The target is Protein yippee-like, from Eumetazoa.

Target sequence: MGVVFLEHPNGPRYYCCKTCHSTPLTNRSEIMSTRFQGATGRAYLFRSCINVRLLKAETRMMITGRHKVRDVVCKLCSVKLGWWYEFATEEDQRYKEGHFILERDLIEEQTGLVESSDTSVDQNDQYM

Starting nanobody, numbered sequentially along the chain: QVQLVESGGGLVQPGGSLRLSCAASRSLSDFYDMGWYRQAPGKERESVASHLGRGSTFYADSVKGRFTISRDNAKNTVYLQMNSLKPEDTAVYYCTTIDRRTRKYSWGQGTQVTVSS

Every structure here is computed, and every verdict on binding is a prediction drawn from scoring a modeled interface, not a measurement.

The first variant, T96Q in CDR3, ranks lower than the starting design. Neither version settles into a reliable pose on the target, so there are no contacts to explain why the longer amide fares worse. Threonine stays.

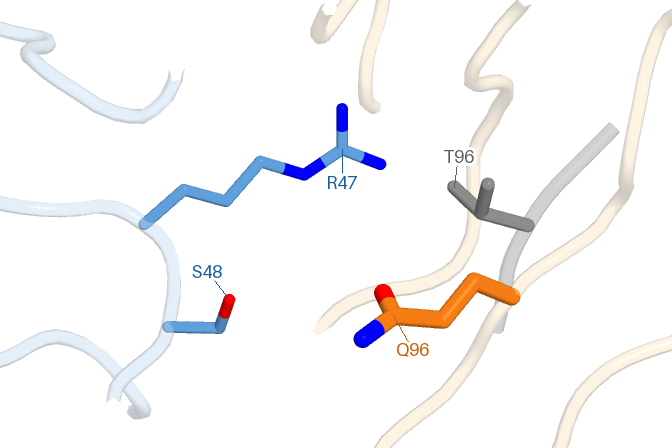
T96Q near target Arg47 and Ser48, with the old side chain in gray, the new one in orange and target residues in blue. Here and below, any dashes link polar atoms that lie close in one sampled model; the discussion ignores those that don't recur across predictions.

Y105S, also in CDR3, is superior by the score and becomes the current lead. With tyrosine there was no dependable pose; with serine there is one, in which the small side chain just brushes target Glu30, Arg47 and Ser48. Such light contact suggests that the benefit comes from removing an obstructing ring.

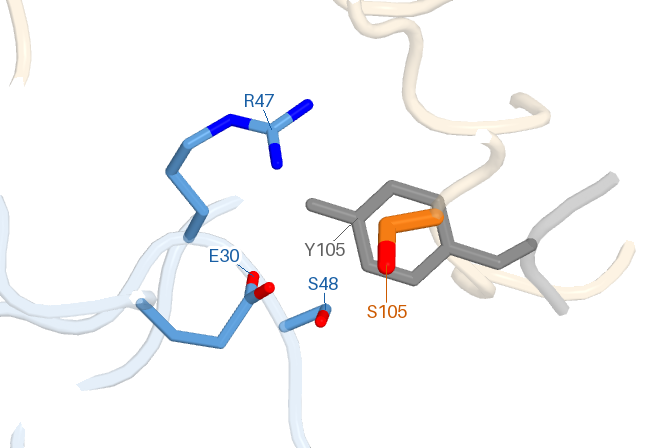
Y105S with target Glu30, Arg47 and Ser48.

In CDR1, Y32S is predicted to be tolerated, with no real change in rank. The tyrosine lies against target Trp84 and Gly98, whereas serine makes no lasting contact, and binder Glu44 also leaves target Arg28. The ring's packing seems to be worth little here. The lead keeps Tyr32.

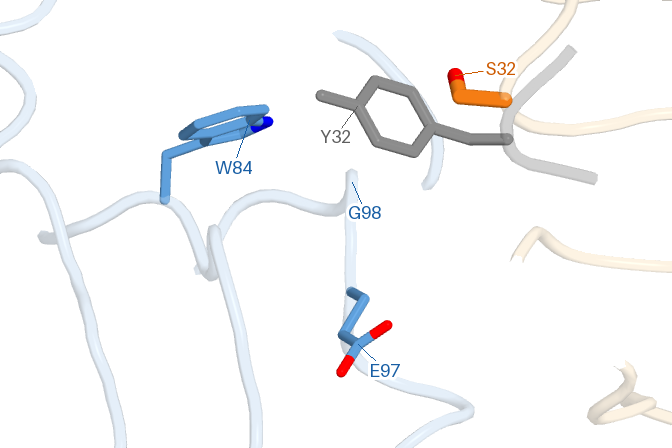
Y32S with target Trp84, Glu97 and Gly98.

The CDR3 swap I98M ranks level with the current lead and is set aside. Isoleucine rests on target Arg47, and the longer, flexible methionine extends that contact to target Ser48 and Gly98. Binder Asp33, however, loses its hydrogen bond to target His99, so gain and loss may cancel.

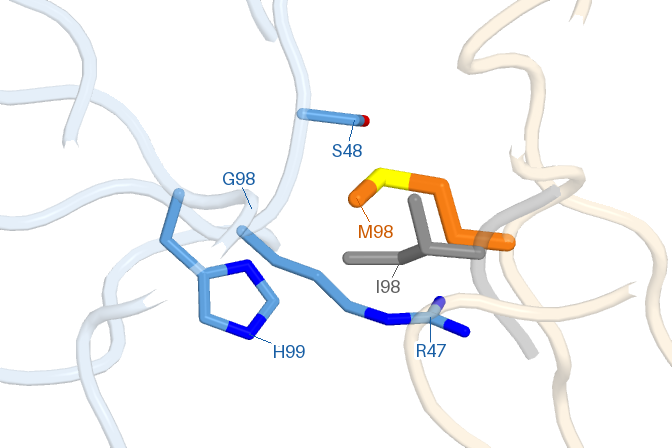
I98M with target Arg47, Ser48, Gly98 and His99.

At the same position, I98L is predicted to be strongly advantageous and takes over as the lead. Leucine sits against target Arg47 just as isoleucine did, but the pose shifts: binder Leu52 meets target Met32, and binder Glu44 comes away from target Arg28. The local contacts do not explain so large a gain. Perhaps leucine, branching one carbon farther out, allows a seating that neither isoleucine nor unbranched methionine favors.

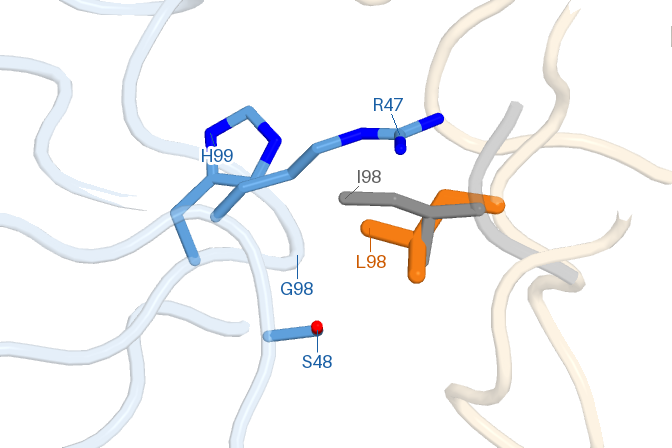
I98L with target Arg47, Ser48, Gly98 and His99.

D33Q, in CDR1, is predicted to be harmful. The aspartate forms a salt bridge with target Arg47 and a hydrogen bond with target His99. Glutamine touches both and hydrogen-bonds to the arginine, as binder Ser105 now does too, but the charge pair and the bond to histidine are gone. Neutral contacts appear to be a poor substitute, and Asp33 is retained.

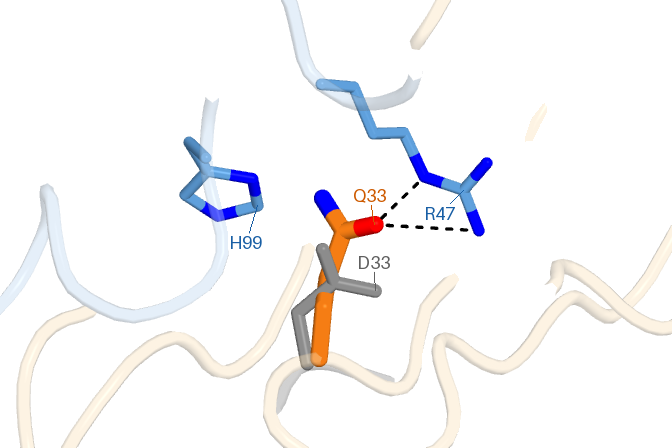
D33Q with target Arg47 and His99.

Moving to CDR2, S56R ranks below the current lead. Serine nestles against target Tyr95, while arginine reaches instead for the backbone of target Asp92. With that new hydrogen bond come losses: binder Arg54 lets go of target Phe87 and the Ala88 backbone, and binder Asp33 no longer bonds to target His99. The long side chain probably unsettles its neighbors.

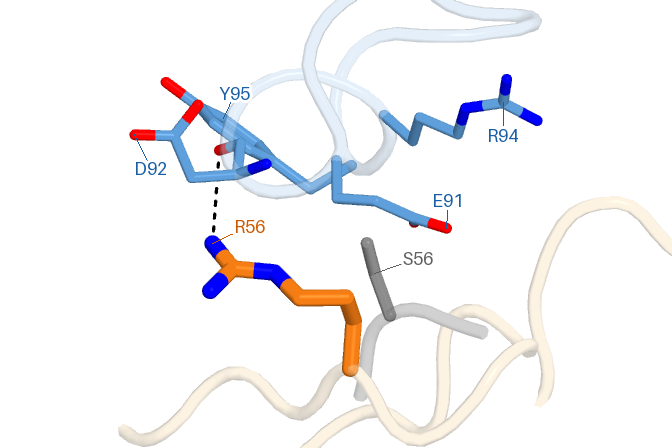
S56R with target Glu91, Asp92, Arg94 and Tyr95.

Back in CDR3, S105M is far inferior by the score. Where serine only grazes target Arg47, methionine presses against both it and target Ser48. Binder Tyr37 gains a hydrogen bond to target Glu30, but binder Thr96 loses its hold on Arg47. Taken with the original tyrosine, this suggests that position 105 has little room for bulk.

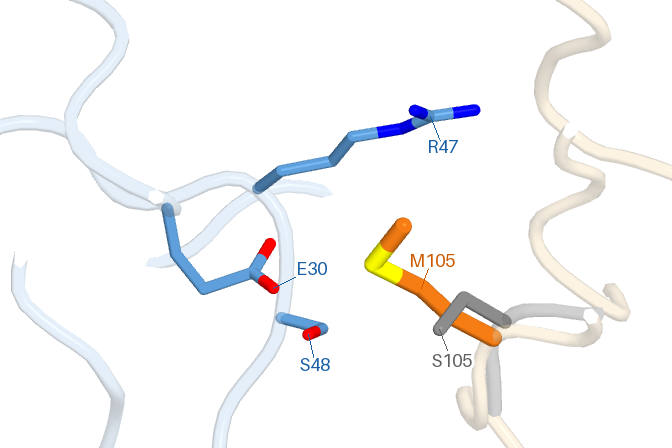
S105M with target Glu30, Arg47 and Ser48.

The CDR2 swap G53D is predicted to be severely damaging. Glycine lies at the edge of target Arg94, yet the aspartate finds no salt bridge or any other steady contact. The pose moves: binder Ser56 gains packing on target Arg94, and binder Phe58 on target Met32 and Tyr95, while binder Tyr32, Leu52 and Arg103 part from target Glu97, Met32 and Leu54, respectively. The loop may need glycine's compactness or backbone freedom.

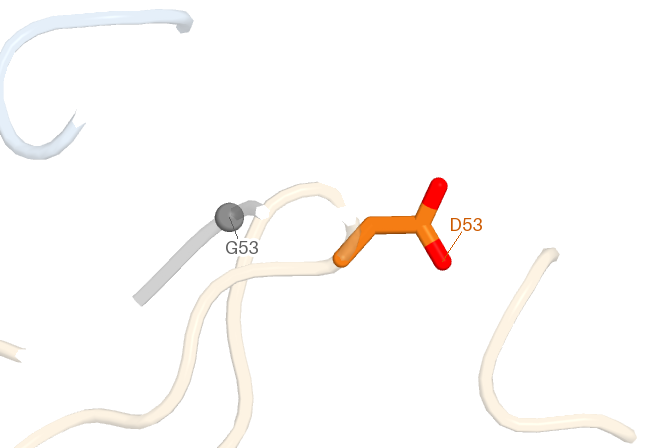
G53D, with no target residue close enough to be drawn.

Next door, L52S is predicted to be helpful, and this variant is the new lead. Leucine leans on target Met32 and Tyr95; serine merely skims target Arg94 and Tyr95, and binder Arg103 also loses target Leu54. The gains lie along CDR2. Binder Arg54 now hydrogen-bonds through its backbone to target Arg94 and packs against target Glu97, and binder Ser56 bonds to the backbone of target Glu91. The smaller residue plausibly lets the loop settle closer.

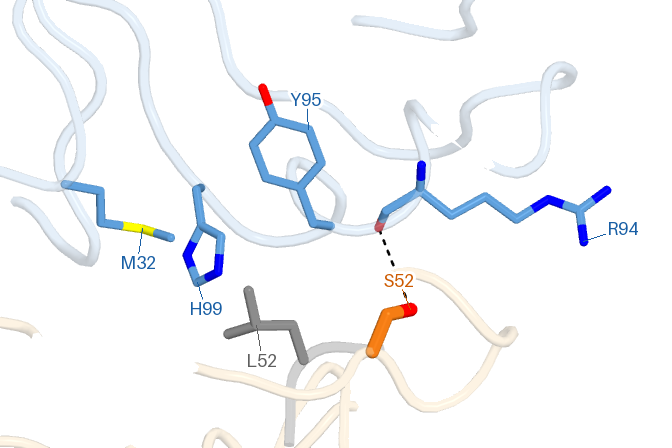
L52S with target Met32, Arg94, Tyr95 and His99.

S105E ranks far lower than the current lead. In that lead, Ser105 hydrogen-bonds to target Arg47, and a glutamate might seem a natural partner for the arginine, but the variant has no trustworthy pose at all. Contacts therefore cannot explain the result, although it fits the poor showing of the other large side chains here.

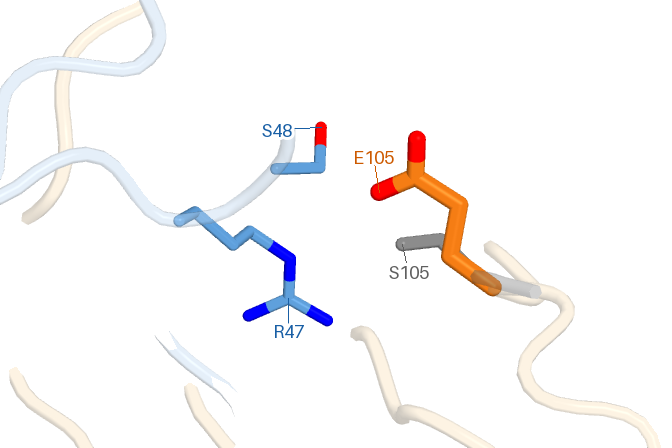
S105E laid onto the earlier design's pose, with target Arg47 and Ser48.

With S56F, the score is again much inferior. Serine by now hydrogen-bonds to the backbone of target Glu91 and Tyr95 and fits against target Arg94 and Tyr95. Phenylalanine packs on target Asp92 and Tyr95 but has no hydroxyl, and those bonds vanish, along with the one from the backbone of binder Arg54 to Arg94. Binder Arg103 regaining target Leu54 does not compensate. As with arginine, a large residue seems to disrupt a site suited to a small polar one.

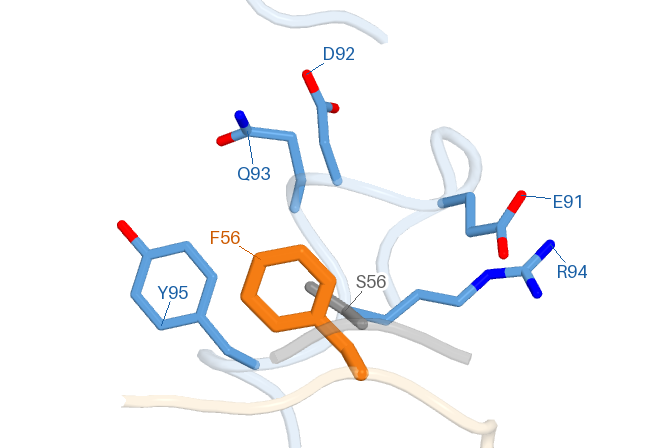
S56F with target Glu91, Asp92, Gln93, Arg94 and Tyr95.

T57L, one step along CDR2, is predicted to be harmless but no improvement. Threonine and leucine alike make only glancing contact with target Tyr95, so the extra hydrophobic surface presumably has little to bury itself against. The lead is unchanged.

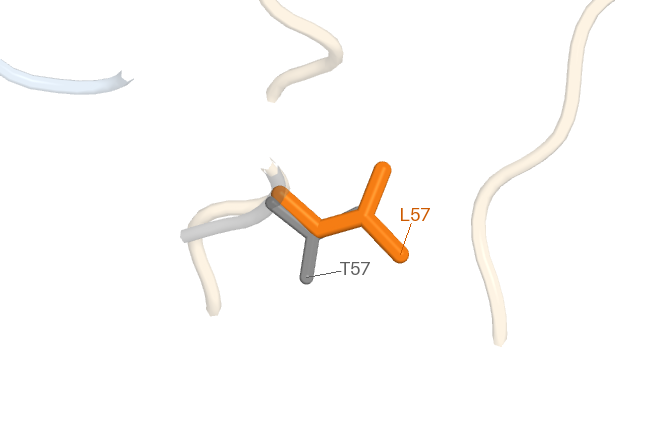
T57L, with no target residue near enough to be shown.

Also in CDR2, R54G is predicted to do major damage. The arginine packs against target Phe87, Arg94 and Glu97, forms a salt bridge with Glu97, and hydrogen-bonds to the Ala88 backbone and, through its own backbone, to Arg94. Glycine keeps only faint contact with target Glu91 and Arg94, and binder Ser56 trades its bond to Glu91 for packing on target Asp92. Arginine's many interactions evidently outweigh any repulsion from the nearby positive charge of Arg94.

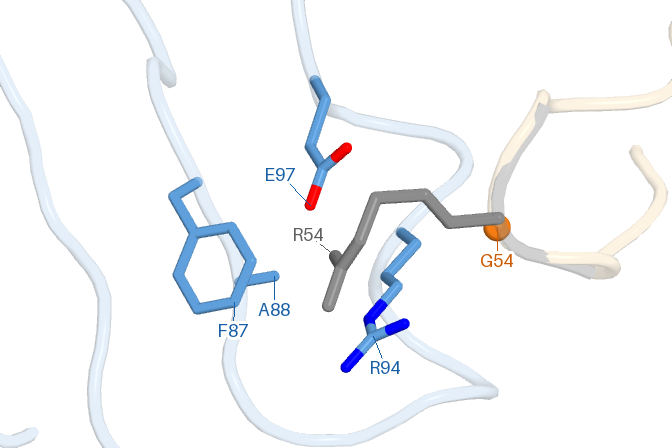
R54G with target Phe87, Ala88, Arg94 and Glu97.

R100Y, in CDR3, ranks lower. The arginine scarcely reaches target Glu97, and tyrosine has no consistent contact with the target. So small a difference explains little, though a longer-range attraction to the glutamate may be lost.

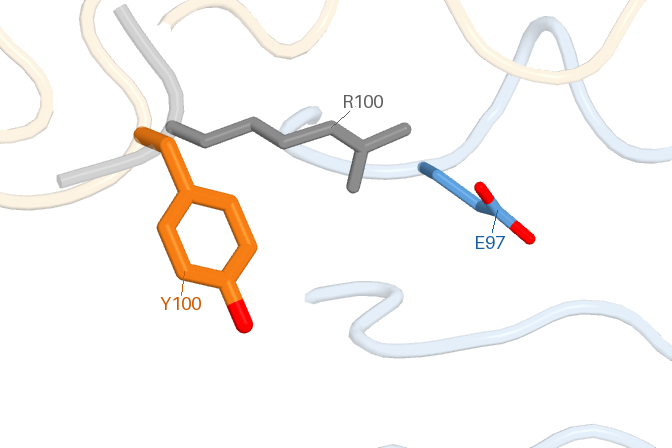
R100Y with target Glu97.

The CDR2 variant S50Y is inferior by the score. Serine is only just within reach of target Met32, whereas tyrosine packs against target Met32 and Arg47, and binder Tyr37 adds a hydrogen bond to the backbone of target Ser29. These gains do not account for the decline; the ring may carry a cost in crowding.

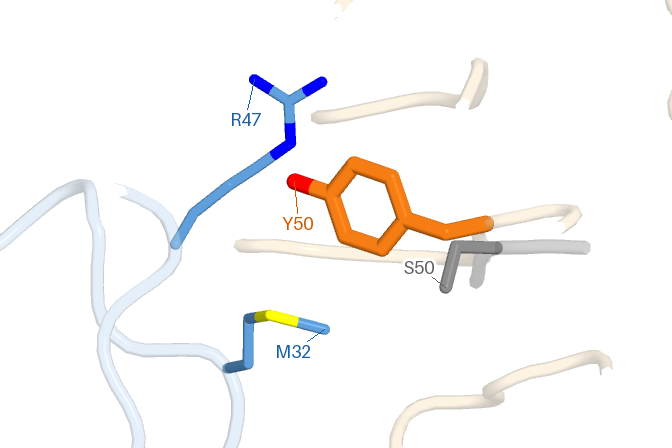
S50Y with target Met32 and Arg47.

S52E is predicted to be very harmful. In place of serine's light touch on target Arg94 and Tyr95, glutamate lies against Tyr95 without forming a salt bridge to the arginine. Binder Arg103 returns to target Leu54, and the backbone of binder Arg54 loses its bond to Arg94. Both changes echo the design with leucine here, supporting the idea that a larger side chain holds CDR2 away.

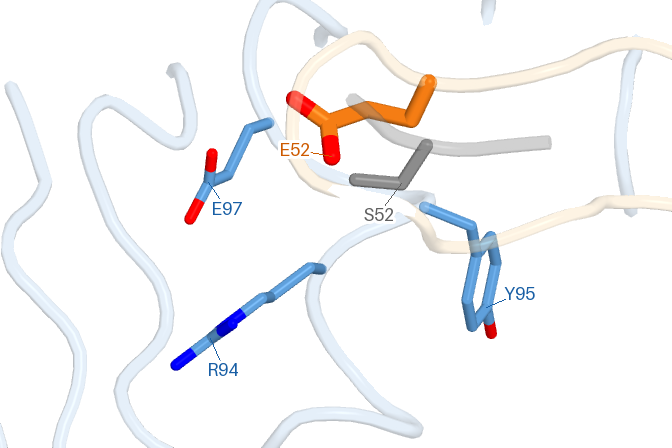
S52E with target Arg94, Tyr95 and Glu97.

The best design overall carries Y105S, I98L and L52S. It ranks far above the start and has a confidently predicted interface.

Final sequence: QVQLVESGGGLVQPGGSLRLSCAASRSLSDFYDMGWYRQAPGKERESVASHSGRGSTFYADSVKGRFTISRDNAKNTVYLQMNSLKPEDTAVYYCTTLDRRTRKSSWGQGTQVTVSS

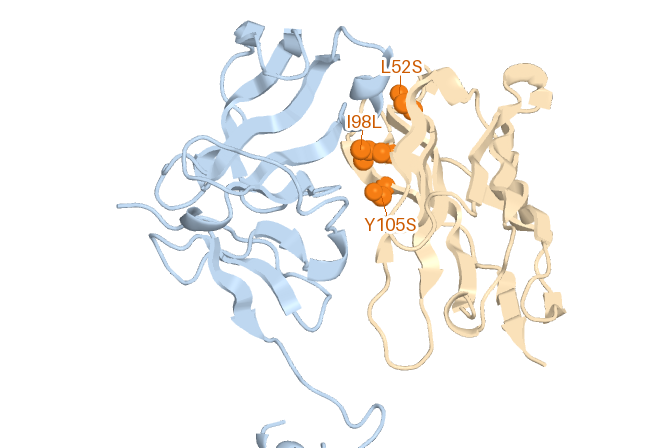
The whole final complex, with the target in pale blue, the binder in pale orange and the side chains that differ from the start as orange spheres.

The predictions favor a binder that engages two parts of this target. One is target Arg47, which pairs with the negative charge of binder Asp33, hydrogen-bonds to binder Thr96, Ser105 and the Thr97 backbone, and rests against binder Tyr37. Here they prefer aspartate at 33, a small hydroxyl side chain at 105, and leucine over isoleucine or methionine at 98, although Leu98 is not among the final direct contacts.

The other is the target stretch from Phe87 to Glu97, held by CDR2. It favors a long, positive arginine at binder position 54, a hydrogen-bonding serine at 56, and small residues at 52 and 53, with binder Phe58 covering target Met32 and Tyr95. Binder positions 32 and 57 each tolerate the swap tried. The framework contacts of Glu44 with target Pro12 and Arg13, and of Asp61 with target Arg35, go untested, as does binder Arg103 on target Trp84.

The predictions argue against bulk at binder positions 50, 52, 56 and 105, against giving up the charges at 33, 54 and 100, and against putting an acid at 52, 53 or 105 simply because a target arginine is close. They reward small side chains that leave room for neighboring hydrogen bonds more than large ones that add packing of their own.